The target is an SLH domain-containing protein from Bacillales.

Target sequence: MSSHWAKDMIEVMTNRGMITGYGDGTFRPNETVERQHIAIMFNRVINVTPIQEAVPFQDISSSHPYYEAITQLQRAGIVEGSNGGFHPTAALTRAELAKMIVLGFGLTPGGRSTFQDVTPTHWSYNYIAVLGDLAIVHGDQGSFKPNEPVTRAEFTAMMYRAFNLIQ

Starting binder: MAYDWDRNRVYRESIRELRELPRDLRGEPDREEQFARFLFEAFEILGDFMQRARRELPGLPRREVRRPFWRELQRLVDEFQS

This is the structural model for those sequences.
Amino acid sequence: MSSHWAKDMIEVMTNRGMITGYGDGTFRPNETVERQHIAIMFNRVINVTPIQEAVPFQDISSSHPYYEAITQLQRAGIVEGSNGGFHPTAALTRAELAKMIVLGFGLTPGGRSTFQDVTPTHWSYNYIAVLGDLAIVHGDQGSFKPNEPVTRAEFTAMMYRAFNLIQ
Amino acid sequence: MAYDWDRNRVYRESIRELRELPRDLRGEPDREEQFARFLFEAFEILGDFMQRARRELPGLPRREVRRPFWRELQRLVDEFQS
């Protein structure tokens, strides 16, 4: 990845206050996006419908600044935790973002993925497949890289493409 | 009858902020990096706009709230890429 990307992302994040949660006013090159920051940004722009009751995450108290956003996404089945936790400061994976986009935009999972590294038995296959069919994701030389962390640039590009399609 | 967004203060503030982004980012020499910063910042403004508009107009569908902002964003993206 070009170092020009990384330097500019630091400047953008500083000006918007999204980086104030990092404490030093700087932004690391190629910074991945934490699950909690994806949750709040997603919840602001997407309206979701509850389909289940929330089960409290052991690492998200009701005083957590993003409690409402995380809880609403959980009620909609859009985010899940692991081992009882949401893991708010962990990086979101590209497969997880694919699921969030498919469900949040009301798309129907399915179709056929052509990515070499996404097999039909992978839990994210149907989410990645429909996004590929819609040209919302393009991959890199035939690979999707489902378990790699998503970057801020990738998140933004995927969201822009999804909104343009669905509005 | 469609909602008149030109009379809504939250919309006017948000759209002004969006329109100023290209000027605010002119110090960035790399055009691809400038565009990425523009797009990310535009999503931040959109999120803030939609959150504030929801409190003011809870009965409007989100698609209708987002649409006027999104149309301006698309126009700016087209100008940026041309």

Every structure and effect on binding below is a model's prediction, plausible perhaps, but not measured.

Q: The binder's Leu39, in helix 2, rests against the target's Thr156 and Tyr160. What does Leu39→Tyr do?

A: The design underperforms the starting binder in silico, so leucine stays. Tyrosine touches the same residues, but the binder shifts, bringing its Ala36 against target Ala153 and its Arg37 and Phe40 against target Phe27. The ring may be too bulky for this spot.

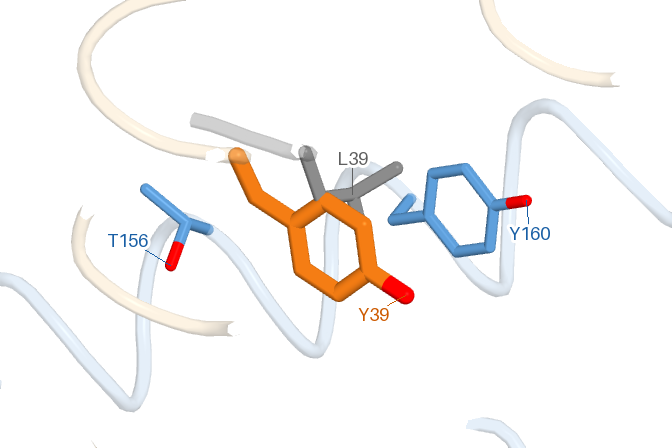
Leu39→Tyr beside target Thr156 and Tyr160, with the old side chain gray, the new one orange and target residues blue. The close-ups each come from a single predicted structure, whose polar contacts are dashed; the description keeps to bonds found in a majority of the models.

Q: Binder Glu33 touches the target's His4 and like-charged Asp8, Phe43 lies against its Met159, Tyr160 and Phe163, and Arg62 meets its Asn47. How do Glu33→Asn, Phe43→Ile and Arg62→Gln fare together?

A: Computed binding drops sharply, and none is kept. The model cannot place this binder with confidence. Losing an aromatic ring from a hydrophobic patch is a plausible cause, but the swaps cannot be judged separately.

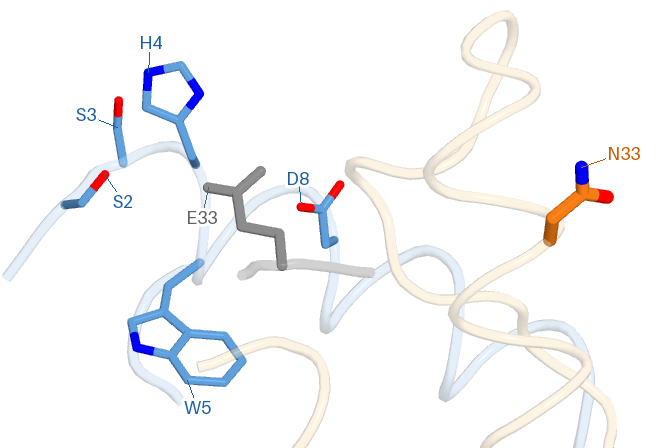
Glu33→Asn, overlaid on the earlier pose, near target His4, Trp5 and Asp8.

Q: Met50, in the binder's helix 2, touches target Val45. What comes of Met50→Phe?

A: It is predicted to be harmless but no improvement, and methionine stays. The ring still meets Val45, apparently trading one hydrophobic contact for another, while the binder shifts toward target Phe27 and Ala153.

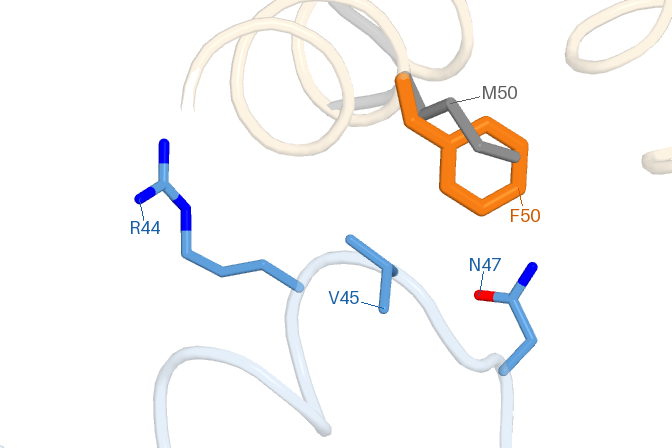
Met50→Phe near target Arg44, Val45 and Asn47, with the old binder overlaid on the new pose.

Q: In helix 3, binder Gln74 hydrogen-bonds to target Asn164. How does Gln74→Arg compare?

A: It outperforms the start in silico and becomes the best design so far. Arginine keeps the hydrogen bond, and the binder shifts to touch target Phe27 and Ala153. Those contacts also appeared in designs that did not improve, so they alone do not explain the gain.

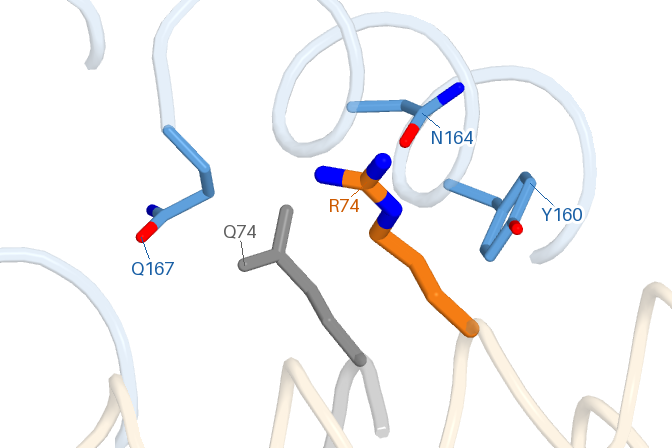
Gln74→Arg with target Tyr160, Asn164 and Gln167.

Q: Binder Glu13, in helix 1, leans on target Trp5. Does Glu13→Asp matter?

A: Computed binding holds about level, and the swap is set aside. The shorter side chain has no lasting contact, and binder Glu44 leaves target Arg16, suggesting that neither contact contributes much here.

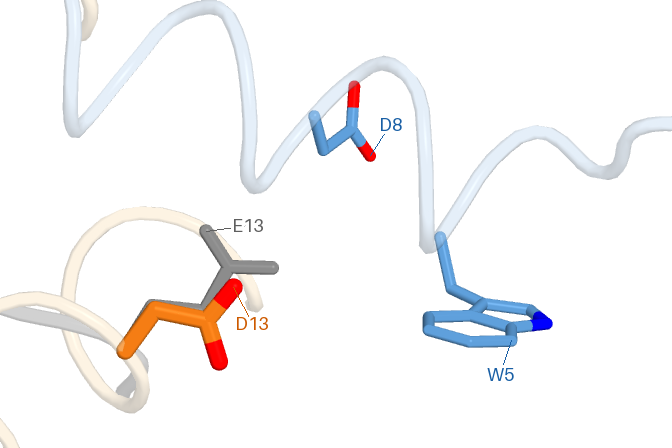
Glu13→Asp near target Trp5 and Asp8.

Q: With Arg74 in the binder, its Met50 still touches target Val45. What does Met50→Phe do in this setting?

A: It is expected to hurt badly and is dropped. Phenylalanine still reaches Val45, but binder Arg66 loses its hydrogen bond to that residue's backbone. Since the same swap was neutral earlier, room for the ring seems to depend on the rest of the binder.

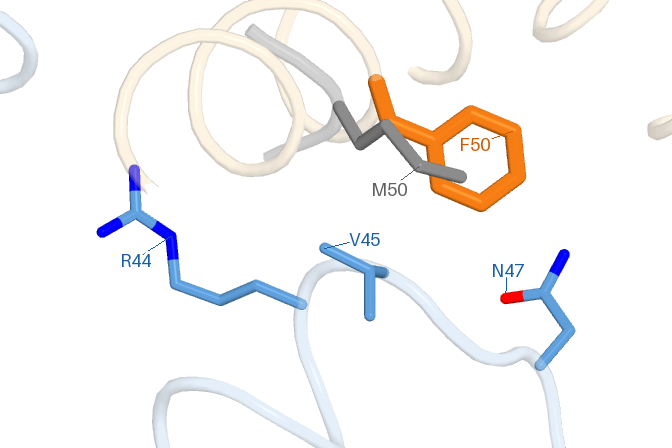
Met50→Phe beside target Arg44, Val45 and Asn47.

Q: In the best design so far, binder Leu39 sits against target Thr156. What about Leu39→Gln?

A: This design is far less likely to bind, by the model, which finds no reliable placement for it. Leucine stays. Glutamine probably puts a polar amide where nonpolar packing is needed; together with the tyrosine result, this points to a hydrophobic side chain of moderate size.

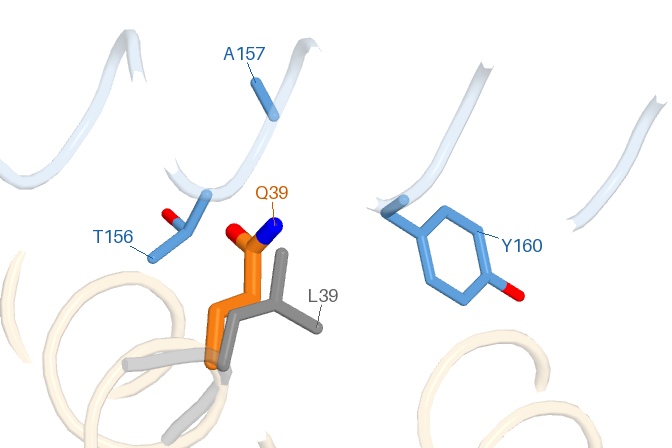
Leu39→Gln, overlaid on the earlier pose, with target Thr156, Ala157 and Tyr160.

Q: Binder Glu44, in helix 2, touches target Arg16, while binder Asp24 and Glu56 have no regular partner on the target. What follows from Asp24→Glu, Glu44→Ile and Glu56→Ile?

A: Computed binding goes up, and all three are carried forward. Of these, only Ile44 touches the target, still at Arg16. Binder Arg52 and Leu73 gain contacts with target Val12 and Tyr160 respectively, while binder Arg74 loses its hydrogen bond to target Asn164. Isoleucine may suit the nonpolar stem of Arg16, but no single swap can take the credit.

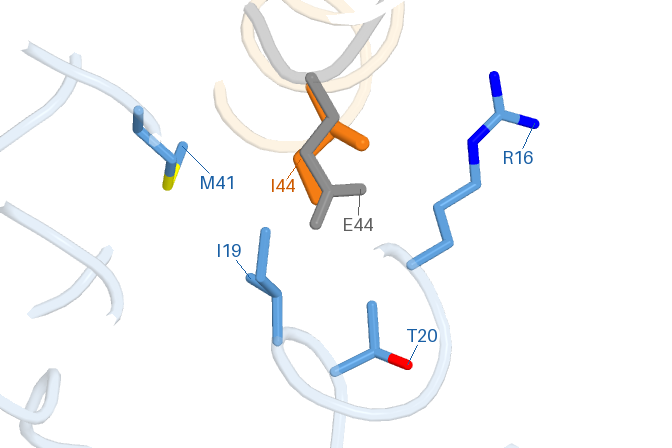
Glu44→Ile among target Arg16, Ile19, Thr20 and Met41.

Q: Binder Glu33 now lies against Pro29 in a target loop. How does Glu33→Asp fare?

A: It performs about the same in silico, so glutamate remains. Aspartate still reaches Pro29, suggesting that length matters little here. Elsewhere, among other changes, target Arg16 exchanges its salt bridges with binder Glu17 and Asp48 for a bridge with binder Glu41.

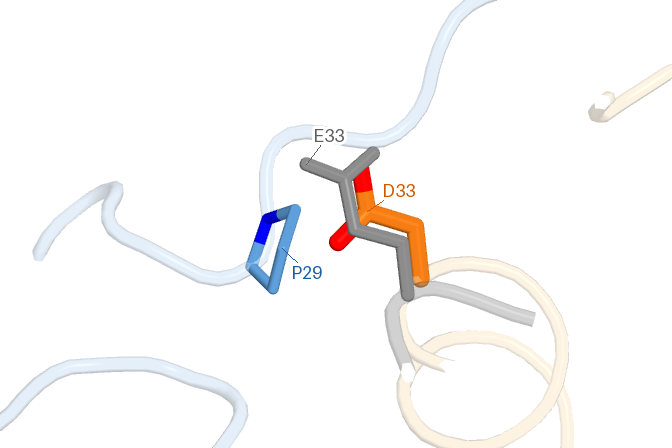
Glu33→Asp next to target Pro29.

Q: Binder Arg74 lies along target Tyr160 and Asn164. What is the effect of Arg74→Met?

A: The swap is predicted to be harmful, and arginine stays. Methionine only grazes those residues and target Gln167, and the salt bridge to target Arg16 passes from binder Asp48 to Glu41. This partly polar spot may prefer a long side chain with a polar tip.

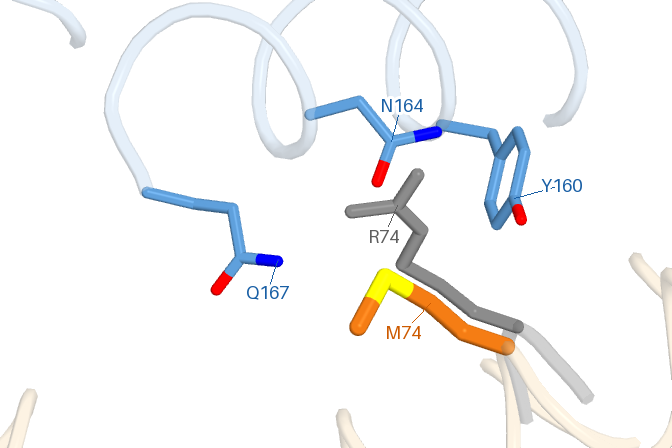
Arg74→Met with target Tyr160, Asn164 and Gln167.

Q: Binder Phe40, in helix 2, nestles among target Ile19, Phe27, Met41, Arg152 and Thr156. What happens with Phe40→Trp?

A: Computed binding hardly moves, and phenylalanine is retained. Tryptophan keeps those neighbors and also reaches target Val33 and Phe155. The pocket appears to accept a larger ring, but added contacts need not mean a better design.

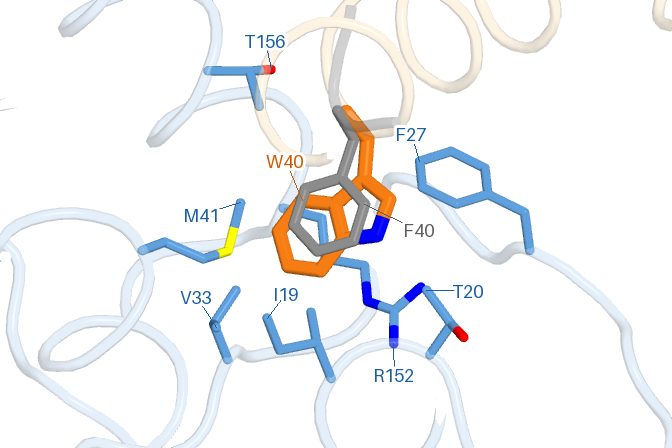
Phe40→Trp amid target Ile19, Phe27, Val33, Met41, Arg152 and Thr156.

Q: Binder Arg9 touches target Trp5, binder Ile56 has no steady partner, and binder Arg74 meets target Tyr160 and Asn164. How do Arg9→Pro, Ile56→Glu and Arg74→Gln do together?

A: The design underperforms in silico and is discarded. Pro9 loses Trp5, Glu56 stays off the target, and Gln74 touches Tyr160 and hydrogen-bonds to Asn164. Binder Asp48, Arg52 and Arg55 also lose contacts with target Arg44, Val12 and Asp8 respectively. Proline may disturb helix 1, and glutamine reverses an earlier helpful swap, but their shares are unknown.

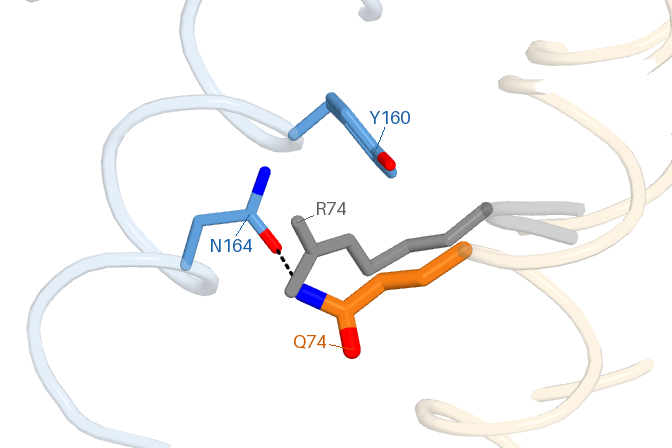
Arg74→Gln beside target Tyr160 and Asn164.

Q: In helix 3, binder Arg66 touches target Phe163 and hydrogen-bonds to the backbone of target Val45. Binder Trp70 covers the target's Tyr160 and Phe163 and hydrogen-bonds to its Asn164, and binder Val77 also meets Tyr160. What do Arg66→Phe, Trp70→Lys and Val77→Phe bring?

A: They are expected to hurt greatly, so the best design so far stands. Phe66 keeps only Phe163, Lys70 holds Asn164 but neither aromatic ring, and Phe77 has no lasting contact. The binder shifts, and its Phe43 leaves Phe163. Disrupted packing over the target's aromatic patch is a likely cause, though no swap is tested alone.

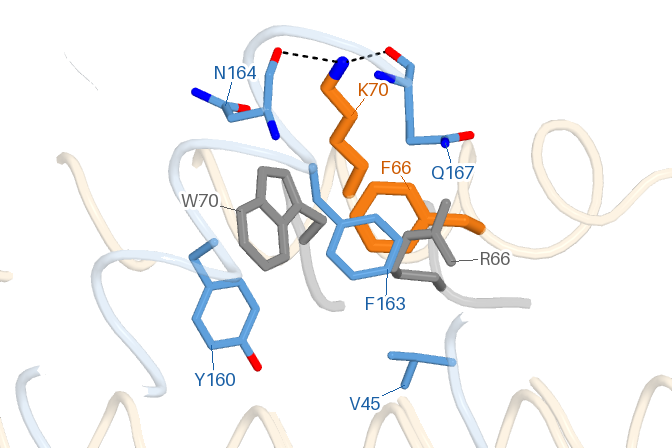
Trp70→Lys and Arg66→Phe near target Val45, Tyr160, Phe163 and Asn164.

Q: Binder Ala36, in helix 2, only brushes target Phe27, Pro29, Ala153 and Thr156. How does Ala36→Asp compare?

A: It is predicted to be helpful and joins the best design so far. Aspartate settles against Pro29 and Ala153. With no salt bridge or hydrogen bond evident, the gain may come from filling space that alanine leaves open.

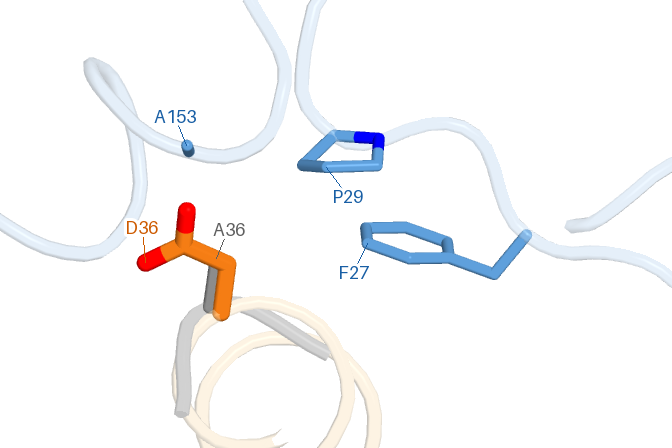
Ala36→Asp with target Phe27, Pro29 and Ala153.

Q: Binder Asp48, in helix 2, touches the target's Val12, hydrogen-bonds to its Asn15 and forms salt bridges with its Arg16 and Arg44. What does Asp48→Tyr do?

A: The design is less likely to bind, by the model, so aspartate stays. Tyrosine touches and hydrogen-bonds to Asn15 and Arg44, but the salt bridges are gone. A negative charge probably suits the space between these arginines better than a neutral ring.

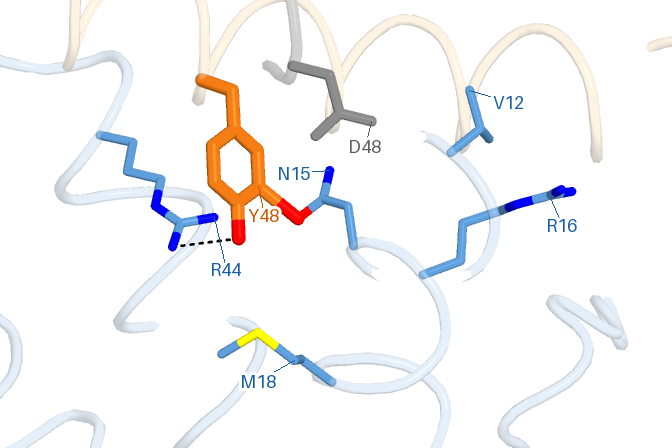
Asp48→Tyr among target Val12, Asn15, Arg16 and Arg44.

The best design overall carries Asp24→Glu, Ala36→Asp, Glu44→Ile, Glu56→Ile and Gln74→Arg. It far outperforms the start in silico, and its interface is predicted with confidence.

Final binder: MAYDWDRNRVYRESIRELRELPRELRGEPDREEQFDRFLFEAFIILGDFMQRARRILPGLPRREVRRPFWRELRRLVDEFQS

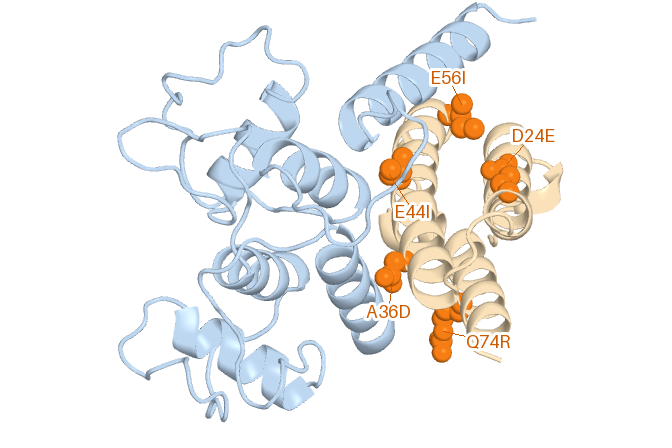
The whole final complex, with the target pale blue, the binder pale orange and side chains that differ from the start as orange spheres.

For this target, the predictions favor a hydrophobic center on binder helices 2 and 3. Binder position 39 does best as leucine against target Thr156 and Tyr160, and position 40 takes either phenylalanine or tryptophan in the pocket by target Ile19, Phe27 and Met41. Binder Phe43 and Trp70 cover target Tyr160 and Phe163, and binder Ile44 meets target Arg16 and Ile19, though support for these three comes only from combined swaps.

Around that center, the model prefers charged binder residues: Asp48 between target Arg16 and Arg44, Asp36 against target Pro29 and Ala153, and Arg74, over glutamine or methionine, beside target Tyr160. Shortening the acids at binder positions 13 and 33 makes little computed difference. The predictions argue against a polar or bulky residue at binder position 39, phenylalanine at 50 alongside Arg74, trading the charge at 48 for a ring, and combinations that strip the aromatic side chain from 43 or 70.